A phenylalanine on a helix, flanked by an arginine and a nearby methionine, is the landmark of this site on a YrhB domain-containing protein from Vibrio campbellii. The binder is a nanobody. Every structure and every effect on binding described here is computed rather than measured.

Target sequence: MTAITYDEAHQIALGYLVQQNCEFELVLVDDKTMTLEFGWAFFYTTKIYQETQNFRYMLGGNAPIIIDNVNGAITVTGTAEPLEYYIEEYRTSRNKI

Starting nanobody: QVQLVESGGGLAKPGGSLRLSCVATGTSVSRAHMGWYRQAPGKDRELVAEIILNGNLNYADSVKGRFTISRDDAKNAVYLQMSDLKSEDTAVYYCNIVIVHHDRYSDSYTEYWGQGTRVTVSS

Co-folded model of the target and the binder:
Amino acid sequence: MTAITYDEAHQIALGYLVQQNCEFELVLVDDKTMTLEFGWAFFYTTKIYQETQNFRYMLGGNAPIIIDNVNGAITVTGTAEPLEYYIEEYRTSRNKI
Amino acid sequence: QVQLVESGGGLAKPGGSLRLSCVATGTSVSRAHMGWYRQAPGKDRELVAEIILNGNLNYADSVKGRFTISRDDAKNAVYLQMSDLKSEDTAVYYCNIVIVHHDRYSDSYTEYWGQGTRVTVSS
């Protein structure tokens, strides 16, 4: 049984973006959001890149974040491996505890 | 392989006009970020004009109203129409294409450059 809704997780993700000390405003890329059995993976970029499509504003190192559907915990993934690697790593670690 | 070939440079008098061309092979210029840059001897390469991915045009302040960038999808080419040329426009002009890679998880990009075409404006 999940303890948080998508809307609640979405608000948690927005809070994470606000706390990033980025030069540019960050936004979620909602149409890329992955729904998983243990939560969601949210993607983000800069608002100015999304609006202008100017590559100069493309955000580097903006790994998706996983938000757990039981406790709302935020896990930052990485860019060194495919996203599926980080999803499986989280799934495995979650089941052990 | 992506290649960009510039042409149309040369000698011009102040107040004159030149039209630079950049033909791309190995990729499409449609919906691409295309740009013209220039580099004078001993100076850094600077942006002159660009077409960004959403189709909007940007120009350096120094060339606004004098230069026009355009794209011809059928010829896979981008152009720089240069009018009212000034001595400070003397430089090697480079064509640039930025290919954005839309990964499911994140975007990235690769830049490609031409070899350049020289423009000299002298009285």
């Amino acid at each position: 049984m999940t303890a948080i809704t998508y809307d609640e997780a979405h608000q948690i993700a927005l809070g994470y973006l606000v706390q990033q000390n980025c030069e540019f405003e960050l936004v979620l890329v909602d149409d890329k959001t992955m729904t998983l059995e243990f939560g969601w993976a949210f993607f983000y970029t800069t608002k100015i890149y999304q609006e202008t499509q100017n590559f100069r504003y493309m955000l580097g190192g903006n790994a998706p974040i996983i938000i757990d559907n039981v406790n709302g915990a935020i896990t930052v993934t990485g860019t060194a491996e495919p996203l599926e690697y980080y999803i499986e790593e989280y799934r495995t670690s979650r089941n052990k505890i | 392989q992506v290649q960009l070939v510039e042409s149309g440079g040369g000698l011009a008098k102040p107040g004159g006009s030149l039209r630079l061309s950049c033909v791309a092979t190995g990729t499409s210029v449609s919906r691409a970020h295309m740009g013209w840059y220039r580099q004078a001897p001993g100076k850094d390469r600077e942006l002159v004009a660009e077409i960004i991915l959403n189709g909007n045009l940007n120009y350096a302040d120094s060339v606004k109203g004098r230069f026009t960038i355009s794209r011809d999808d059928a010829k896979n080419a981008v152009y720089l129409q240069m009018s009212d040329l000034k001595s400070e426009d003397t430089a090697v002009y480079y064509c640039n294409i930025v290919i954005v890679h839309h990964d499911r998880y994140s975007d990235s990009y690769t830049e490609y450059w031409g070899q350049g075409t020289r423009v000299t404006v002298s009285s």

Numbering runs sequentially along each chain, without an antibody scheme. Each step mutates the incumbent, the best nanobody so far, in its binding loops CDR1, CDR2 or CDR3.

Step 1. What do Ile52→Thr and Arg104→Pro do? In CDR2, Ile52 rests against target Asn54; in CDR3, Arg104 grazes target Lys32, Met34, Phe43 and Glu84.

Result: A predicted loss, so the starting design stays. The variant has no reliable pose. Proline may distort CDR3, or threonine may offer too little nonpolar surface.

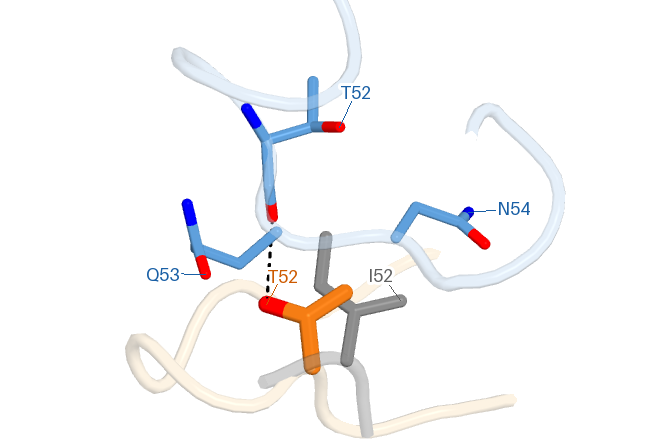
Ile52→Thr, with the old side chain gray, the new one orange, and target Thr52, Gln53 and Asn54 blue. Dashes in these pictures mark polar contacts in a single prediction; the text follows the consensus of the predictions, so the two can differ.

Step 2. How do Leu53→Lys and Asn54→Thr fare in CDR2? Both old residues touch target Gln53, and binder Asn54 also lies against target Thr52, hydrogen-bonding to its backbone.

Result: The prediction is essentially unchanged, and the incumbent remains. Neither old side chain seems essential, though an uncertain pose leaves the new contacts unknown.

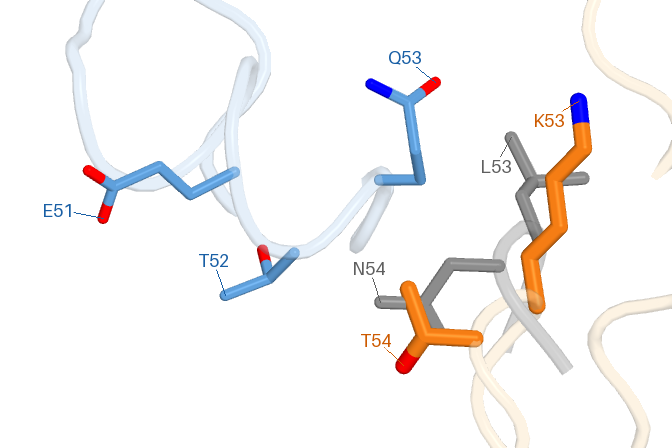
Leu53→Lys and Asn54→Thr beside target Glu51, Thr52 and Gln53.

Step 3. What follows from Val100→Phe and Tyr109→Glu in CDR3? Both old residues contact target Met58, and Tyr109 also meets target Phe55.

Result: The pair brings a predicted loss and cannot be placed confidently. Phenylalanine may crowd this hydrophobic patch, while glutamate would bring a charge to it.

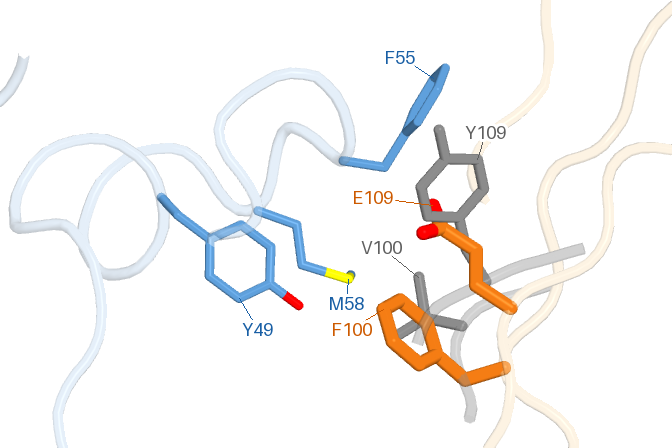
Val100→Phe and Tyr109→Glu, overlaid on the earlier pose, with target Tyr49, Phe55 and Met58.

Step 4. What about Arg31→Lys in CDR1, with Ser106→Tyr and Ser108→Thr in CDR3? Arg31 has no consistent contact, while the serines brush target Asn62 and Met58, respectively.

Result: A predicted gain, and all three are carried forward. Tyr106 lies against target Pro64, and neighbouring Tyr105 picks up target Met34; Lys31 and Thr108 add no contacts. Aromatic rings sit well on proline, making the new tyrosine a plausible but unproven contributor.

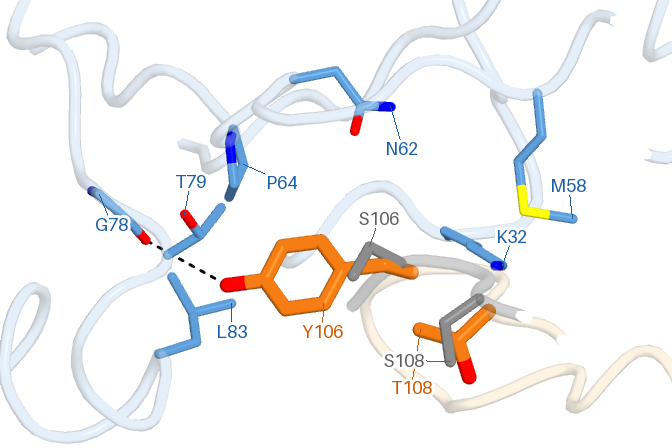
Ser106→Tyr and Ser108→Thr near target Met58, Asn62, Pro64 and Thr79.

Step 5. How does the design respond to His33→Phe and His102→Asp? In CDR1, His33 contacts target Phe55; in CDR3, His102 skims target Tyr49 and Gln53.

Result: This becomes the incumbent with a predicted gain. Phe33 meets target Asn54 and Phe55, while Asp102 has no stable partner. The pose shifts: binder Tyr105 leaves target Met34 and Phe43 for target Pro64 and hydrogen bonds to the backbone of Gly78 and Glu81. Binder Asn54 loses its hydrogen bond to target Thr52. A more hydrophobic ring at position 33 may help, as may the reseated tyrosine, but the mutations' effects cannot be separated.

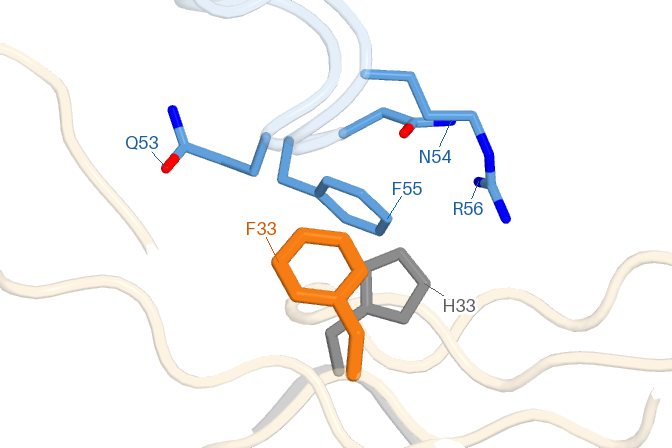
His33→Phe with target Gln53, Asn54, Phe55 and Arg56.

Step 6. What happens with Ile52→Thr and Asn54→His? In the incumbent, neither CDR2 residue holds a steady contact.

Result: Both are kept, on a predicted gain. Binder Thr52 has no lasting contact and His54 only grazes target Gln53, which explains little. Ile52→Thr also appears in step 1, casting suspicion on the proline there, although the pose has since changed.

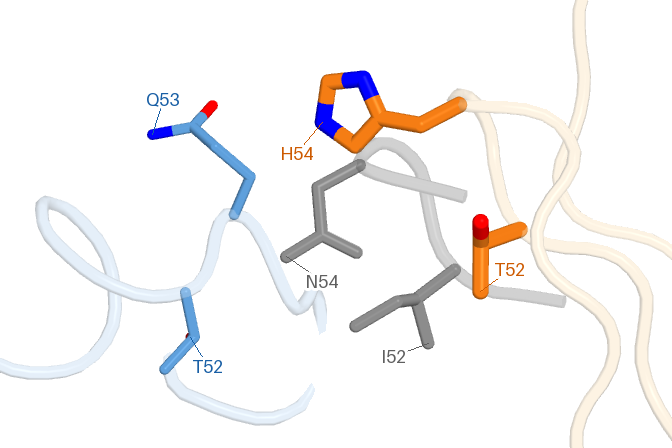
Ile52→Thr and Asn54→His near target Thr52 and Gln53.

Step 7. What comes of Tyr105→Arg and Asp107→Asn in CDR3? Tyr105 sits against target Pro64, Pro82 and Leu83 and bonds to the target backbone at Gly78 and Glu81. Asp107 hydrogen-bonds to target Thr45 and Asn62 and touches target Tyr49 and Met58.

Result: A large predicted loss, with no dependable pose. Arginine probably fits the nonpolar surface less well than a ring, and asparagine swaps a hydrogen-bond acceptor for a donor, which could upset the polar network.

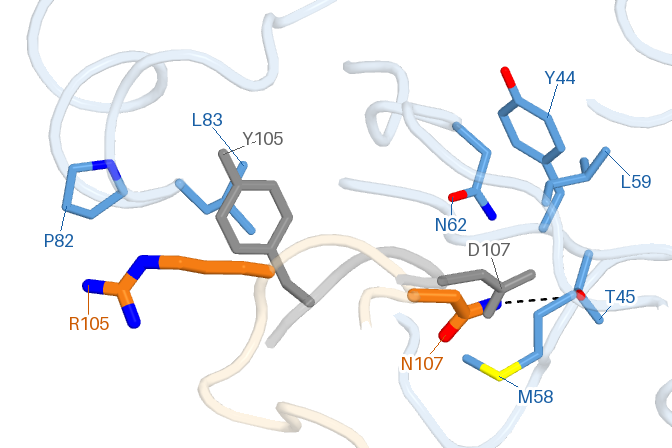
Tyr105→Arg and Asp107→Asn among target Thr45, Met58, Asn62, Pro82 and Leu83.

Step 8. Where do Met34→Ser in CDR1 and Leu53→Pro in CDR2 lead? Neither old residue consistently touches the target.

Result: They yield a predicted gain and join the incumbent. The new residues make no steady contacts either, so an effect on loop shape is only a guess.

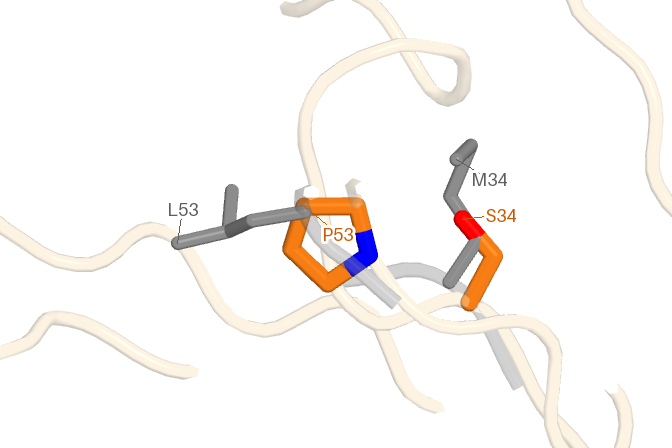
Met34→Ser and Leu53→Pro, with no target residue close enough to draw.

Step 9. How do Val100→Lys and Tyr109→Phe fare? Val100 still leans on target Met58, and Tyr109 on target Phe55 and Met58.

Result: The predicted loss is large, and the pose unresolved. Burying lysine's charge beside methionine seems the likelier problem, but removing the tyrosine hydroxyl may also matter.

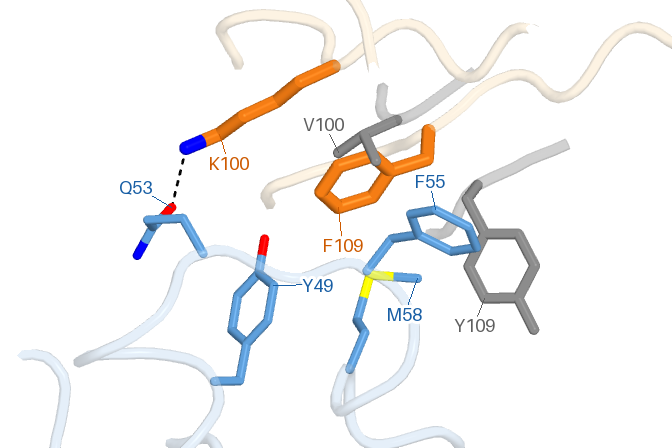
Val100→Lys and Tyr109→Phe beside target Tyr49, Gln53, Phe55 and Met58.

Step 10. What is the effect of Phe33→Leu in CDR1 and Val98→Leu in CDR3? Both old side chains press against target Phe55.

Result: A large predicted loss follows, without a trustworthy pose. Both replacements are hydrophobic, suggesting that shape matters too: leucine lacks phenylalanine's flat face and is longer than valine.

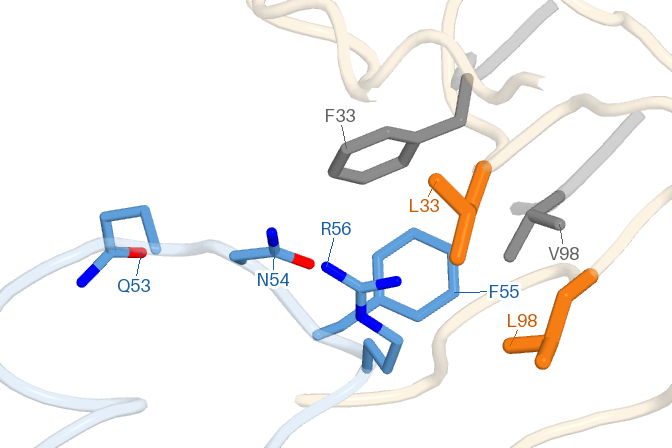
Phe33→Leu and Val98→Leu with target Asn54, Phe55 and Arg56.

Step 11. What about Ser28→Leu, Asn56→Glu and Ile99→Val, one in each loop? None of the old residues has a regular target partner.

Result: The trio gives a large predicted loss. The new residues also lack steady contacts, yet binder Tyr105 trades target Pro64 and its backbone hydrogen bonds for target Phe43 and a bond to target Glu84. Binder Phe33 picks up target Asn54. The mutations may act indirectly, by unseating the tyrosine.

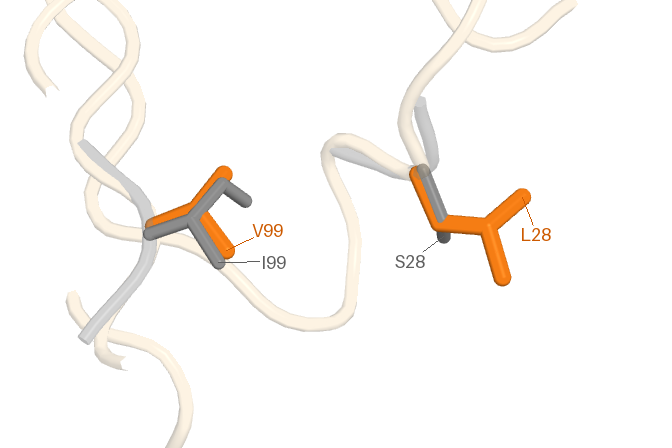
Ser28→Leu and Ile99→Val, with the old binder overlaid on the new pose and no target residue near enough to draw.

Step 12. What do Tyr105→Trp and Tyr109→Glu do? Tyr105 lies against target Pro64, Pro82 and Leu83 with its backbone bonds, while Tyr109 covers target Phe55 and Met58.

Result: A large predicted loss. Trp105 keeps that packing and adds target Phe43 and Glu81, but of the hydrogen bonds only the one to target Gly78 survives. Glu109 retains target Met58 and loses Phe55. The extra bulk apparently cannot repay the missing bond and aromatic contact.

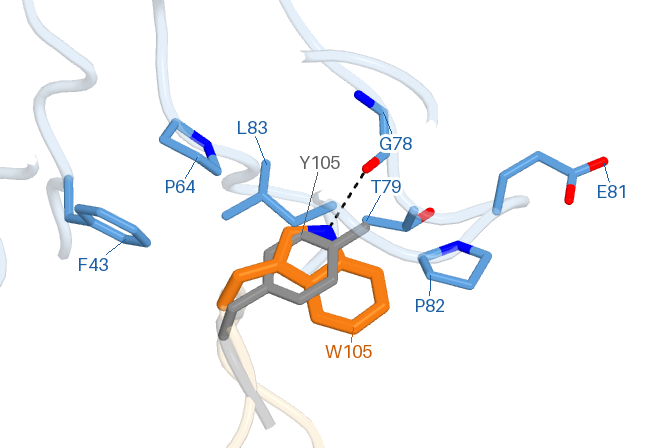
Tyr105→Trp among target Phe43, Pro64, Gly78, Glu81, Pro82 and Leu83.

Step 13. How does the design take Phe33→Trp, Glu50→Ile and Tyr105→Val? Phe33 touches target Phe55, Glu50 in CDR2 forms a salt bridge with target Arg56, and Tyr105 spans target Pro64, Pro82 and Leu83.

Result: The prediction is a large loss, with no clear placement. Isoleucine cannot pair with arginine, valine has no hydroxyl, and tryptophan may be too bulky; any of these could contribute.

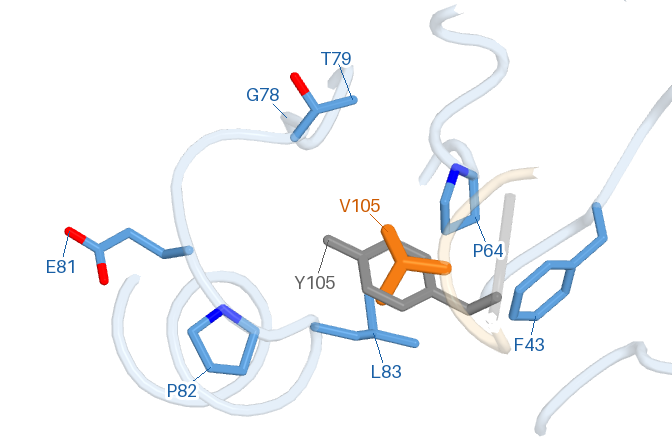
Tyr105→Val with target Pro64, Gly78, Glu81, Pro82 and Leu83.

Step 14. What happens with Glu50→Tyr and Asp107→Leu? Glu50 pairs with target Arg56, and Asp107 hydrogen-bonds to target Thr45 and Asn62.

Result: Removing both carboxylates brings a large predicted loss. The pose is uncertain, but tyrosine cannot form the salt bridge and leucine's side chain cannot hydrogen-bond, probably leaving polar target groups unsatisfied.

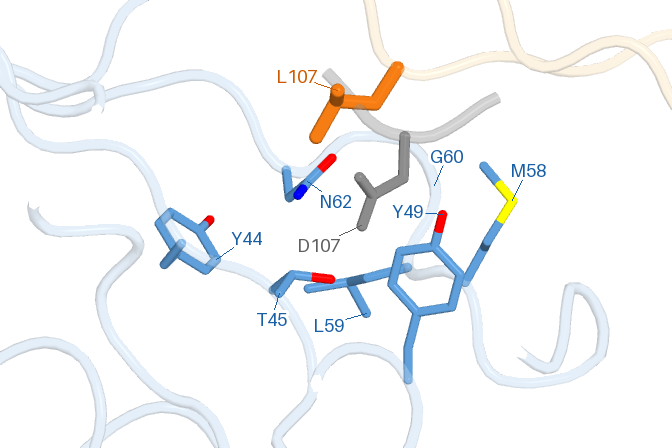
Asp107→Leu near target Thr45, Tyr49, Met58 and Asn62.

Step 15. What comes of Tyr105→Phe and Asp107→Ser? Tyr105 bonds to the target backbone at Gly78 and Glu81, and Asp107 to target Thr45 and Asn62.

Result: Again the predicted loss is large, and no convincing pose emerges. Phenylalanine keeps the ring without the hydroxyl, and uncharged serine may be too short to reach aspartate's partners.

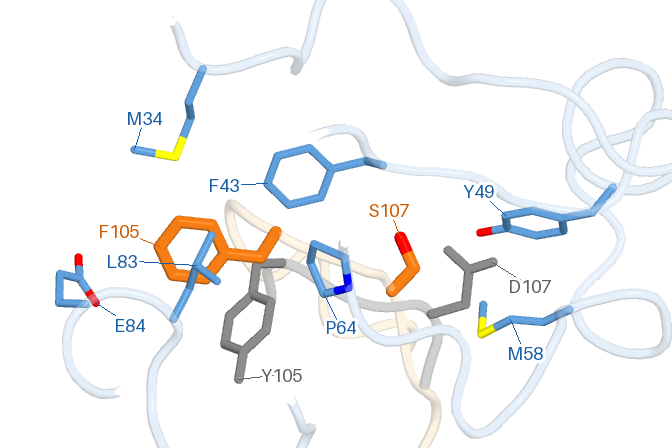
Tyr105→Phe and Asp107→Ser beside target Phe43, Tyr49, Met58, Pro64 and Leu83.

Step 16. Where do Tyr106→Gly and Thr108→Asp lead? Tyr106 now rests on target Asn62 and Thr79, while Thr108 brushes target Met58.

Result: They produce a large predicted loss. Gly106 only skims target Asn62, Pro64 and Thr79, Asp108 grazes target Met58, and binder Asp107 loses target Tyr49. Glycine may cost both packing and loop stiffness, and the adjacent aspartates may repel each other.

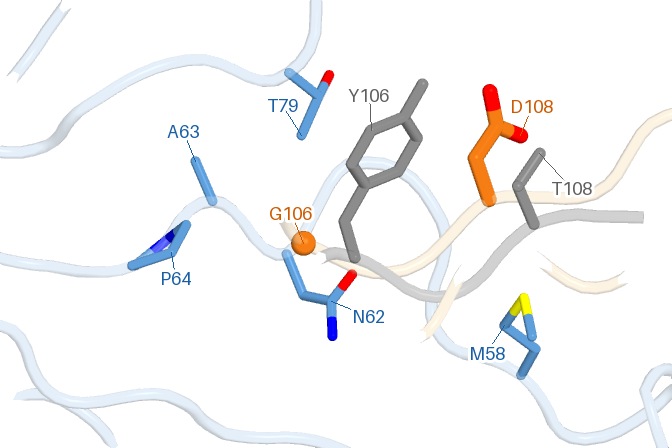
Tyr106→Gly and Thr108→Asp with target Met58, Asn62, Pro64 and Thr79.

Step 17. How do Val98→Ile and Tyr105→Ala fare? Val98 contacts target Phe55, and Tyr105 holds target Pro64, Pro82, Leu83 and the nearby backbone.

Result: A predicted loss leaves the incumbent in place. Ile98 still meets target Phe55, and binder Phe33 adds target Asn54. Ala105 keeps target Pro64 and Leu83 but gives up Pro82 and the hydrogen bonds, the likeliest cost.

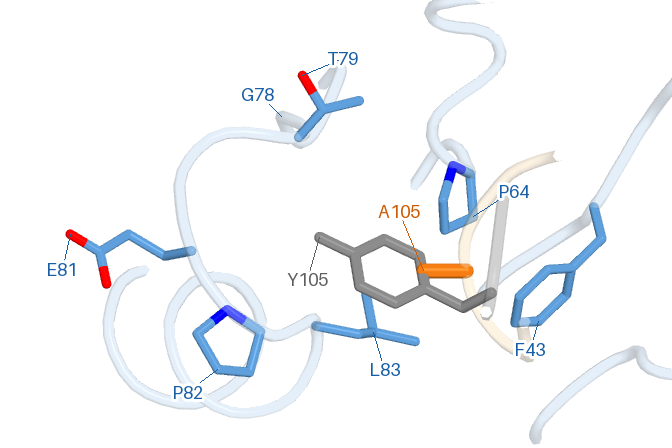
Tyr105→Ala among target Pro64, Gly78, Glu81, Pro82 and Leu83.

The best design is the incumbent from step 8, with a confidently modelled interface and a large predicted gain over the start. It carries Arg31→Lys, His33→Phe, Met34→Ser, Ile52→Thr, Leu53→Pro, Asn54→His, His102→Asp, Ser106→Tyr and Ser108→Thr.

Final nanobody: QVQLVESGGGLAKPGGSLRLSCVATGTSVSKAFSGWYRQAPGKDRELVAEITPHGNLNYADSVKGRFTISRDDAKNAVYLQMSDLKSEDTAVYYCNIVIVHDDRYYDTYTEYWGQGTRVTVSS

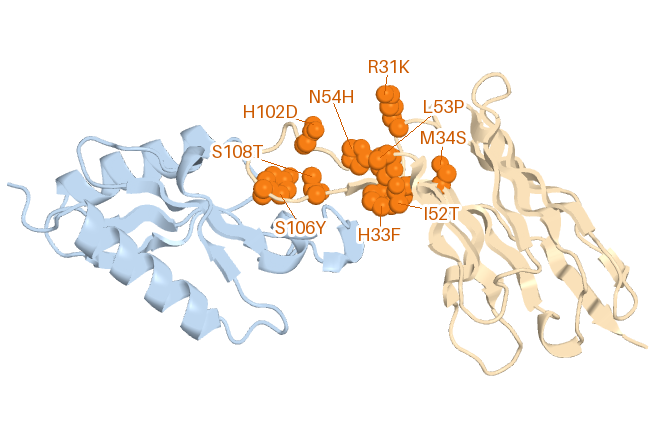
The final complex, target pale blue and binder pale orange, with side chains that differ from the start as orange spheres.

The predictions favor a fitted hydrophobic cover over target Phe55 and Met58, made of aromatic rings at binder positions 33 and 109 and compact valines at 98 and 100. Beside it, target Arg56 takes a salt bridge from binder Glu50 and a hydrogen bond from framework Tyr37, which is never varied.

In CDR3 they favor Tyr105, which combines packing against target Pro64, Pro82 and Leu83 with hydrogen bonds to the target backbone; a ring at 106 against target Asn62 and Thr79; and Asp107 bonding to target Thr45 and Asn62. They disfavor charge on the hydrophobic cover, removal of the carboxylates at 50 and 107, and every tested replacement of Tyr105. Mutations away from the interface can move the prediction either way. Because all the mutations come in groups, these preferences for single positions remain inferences.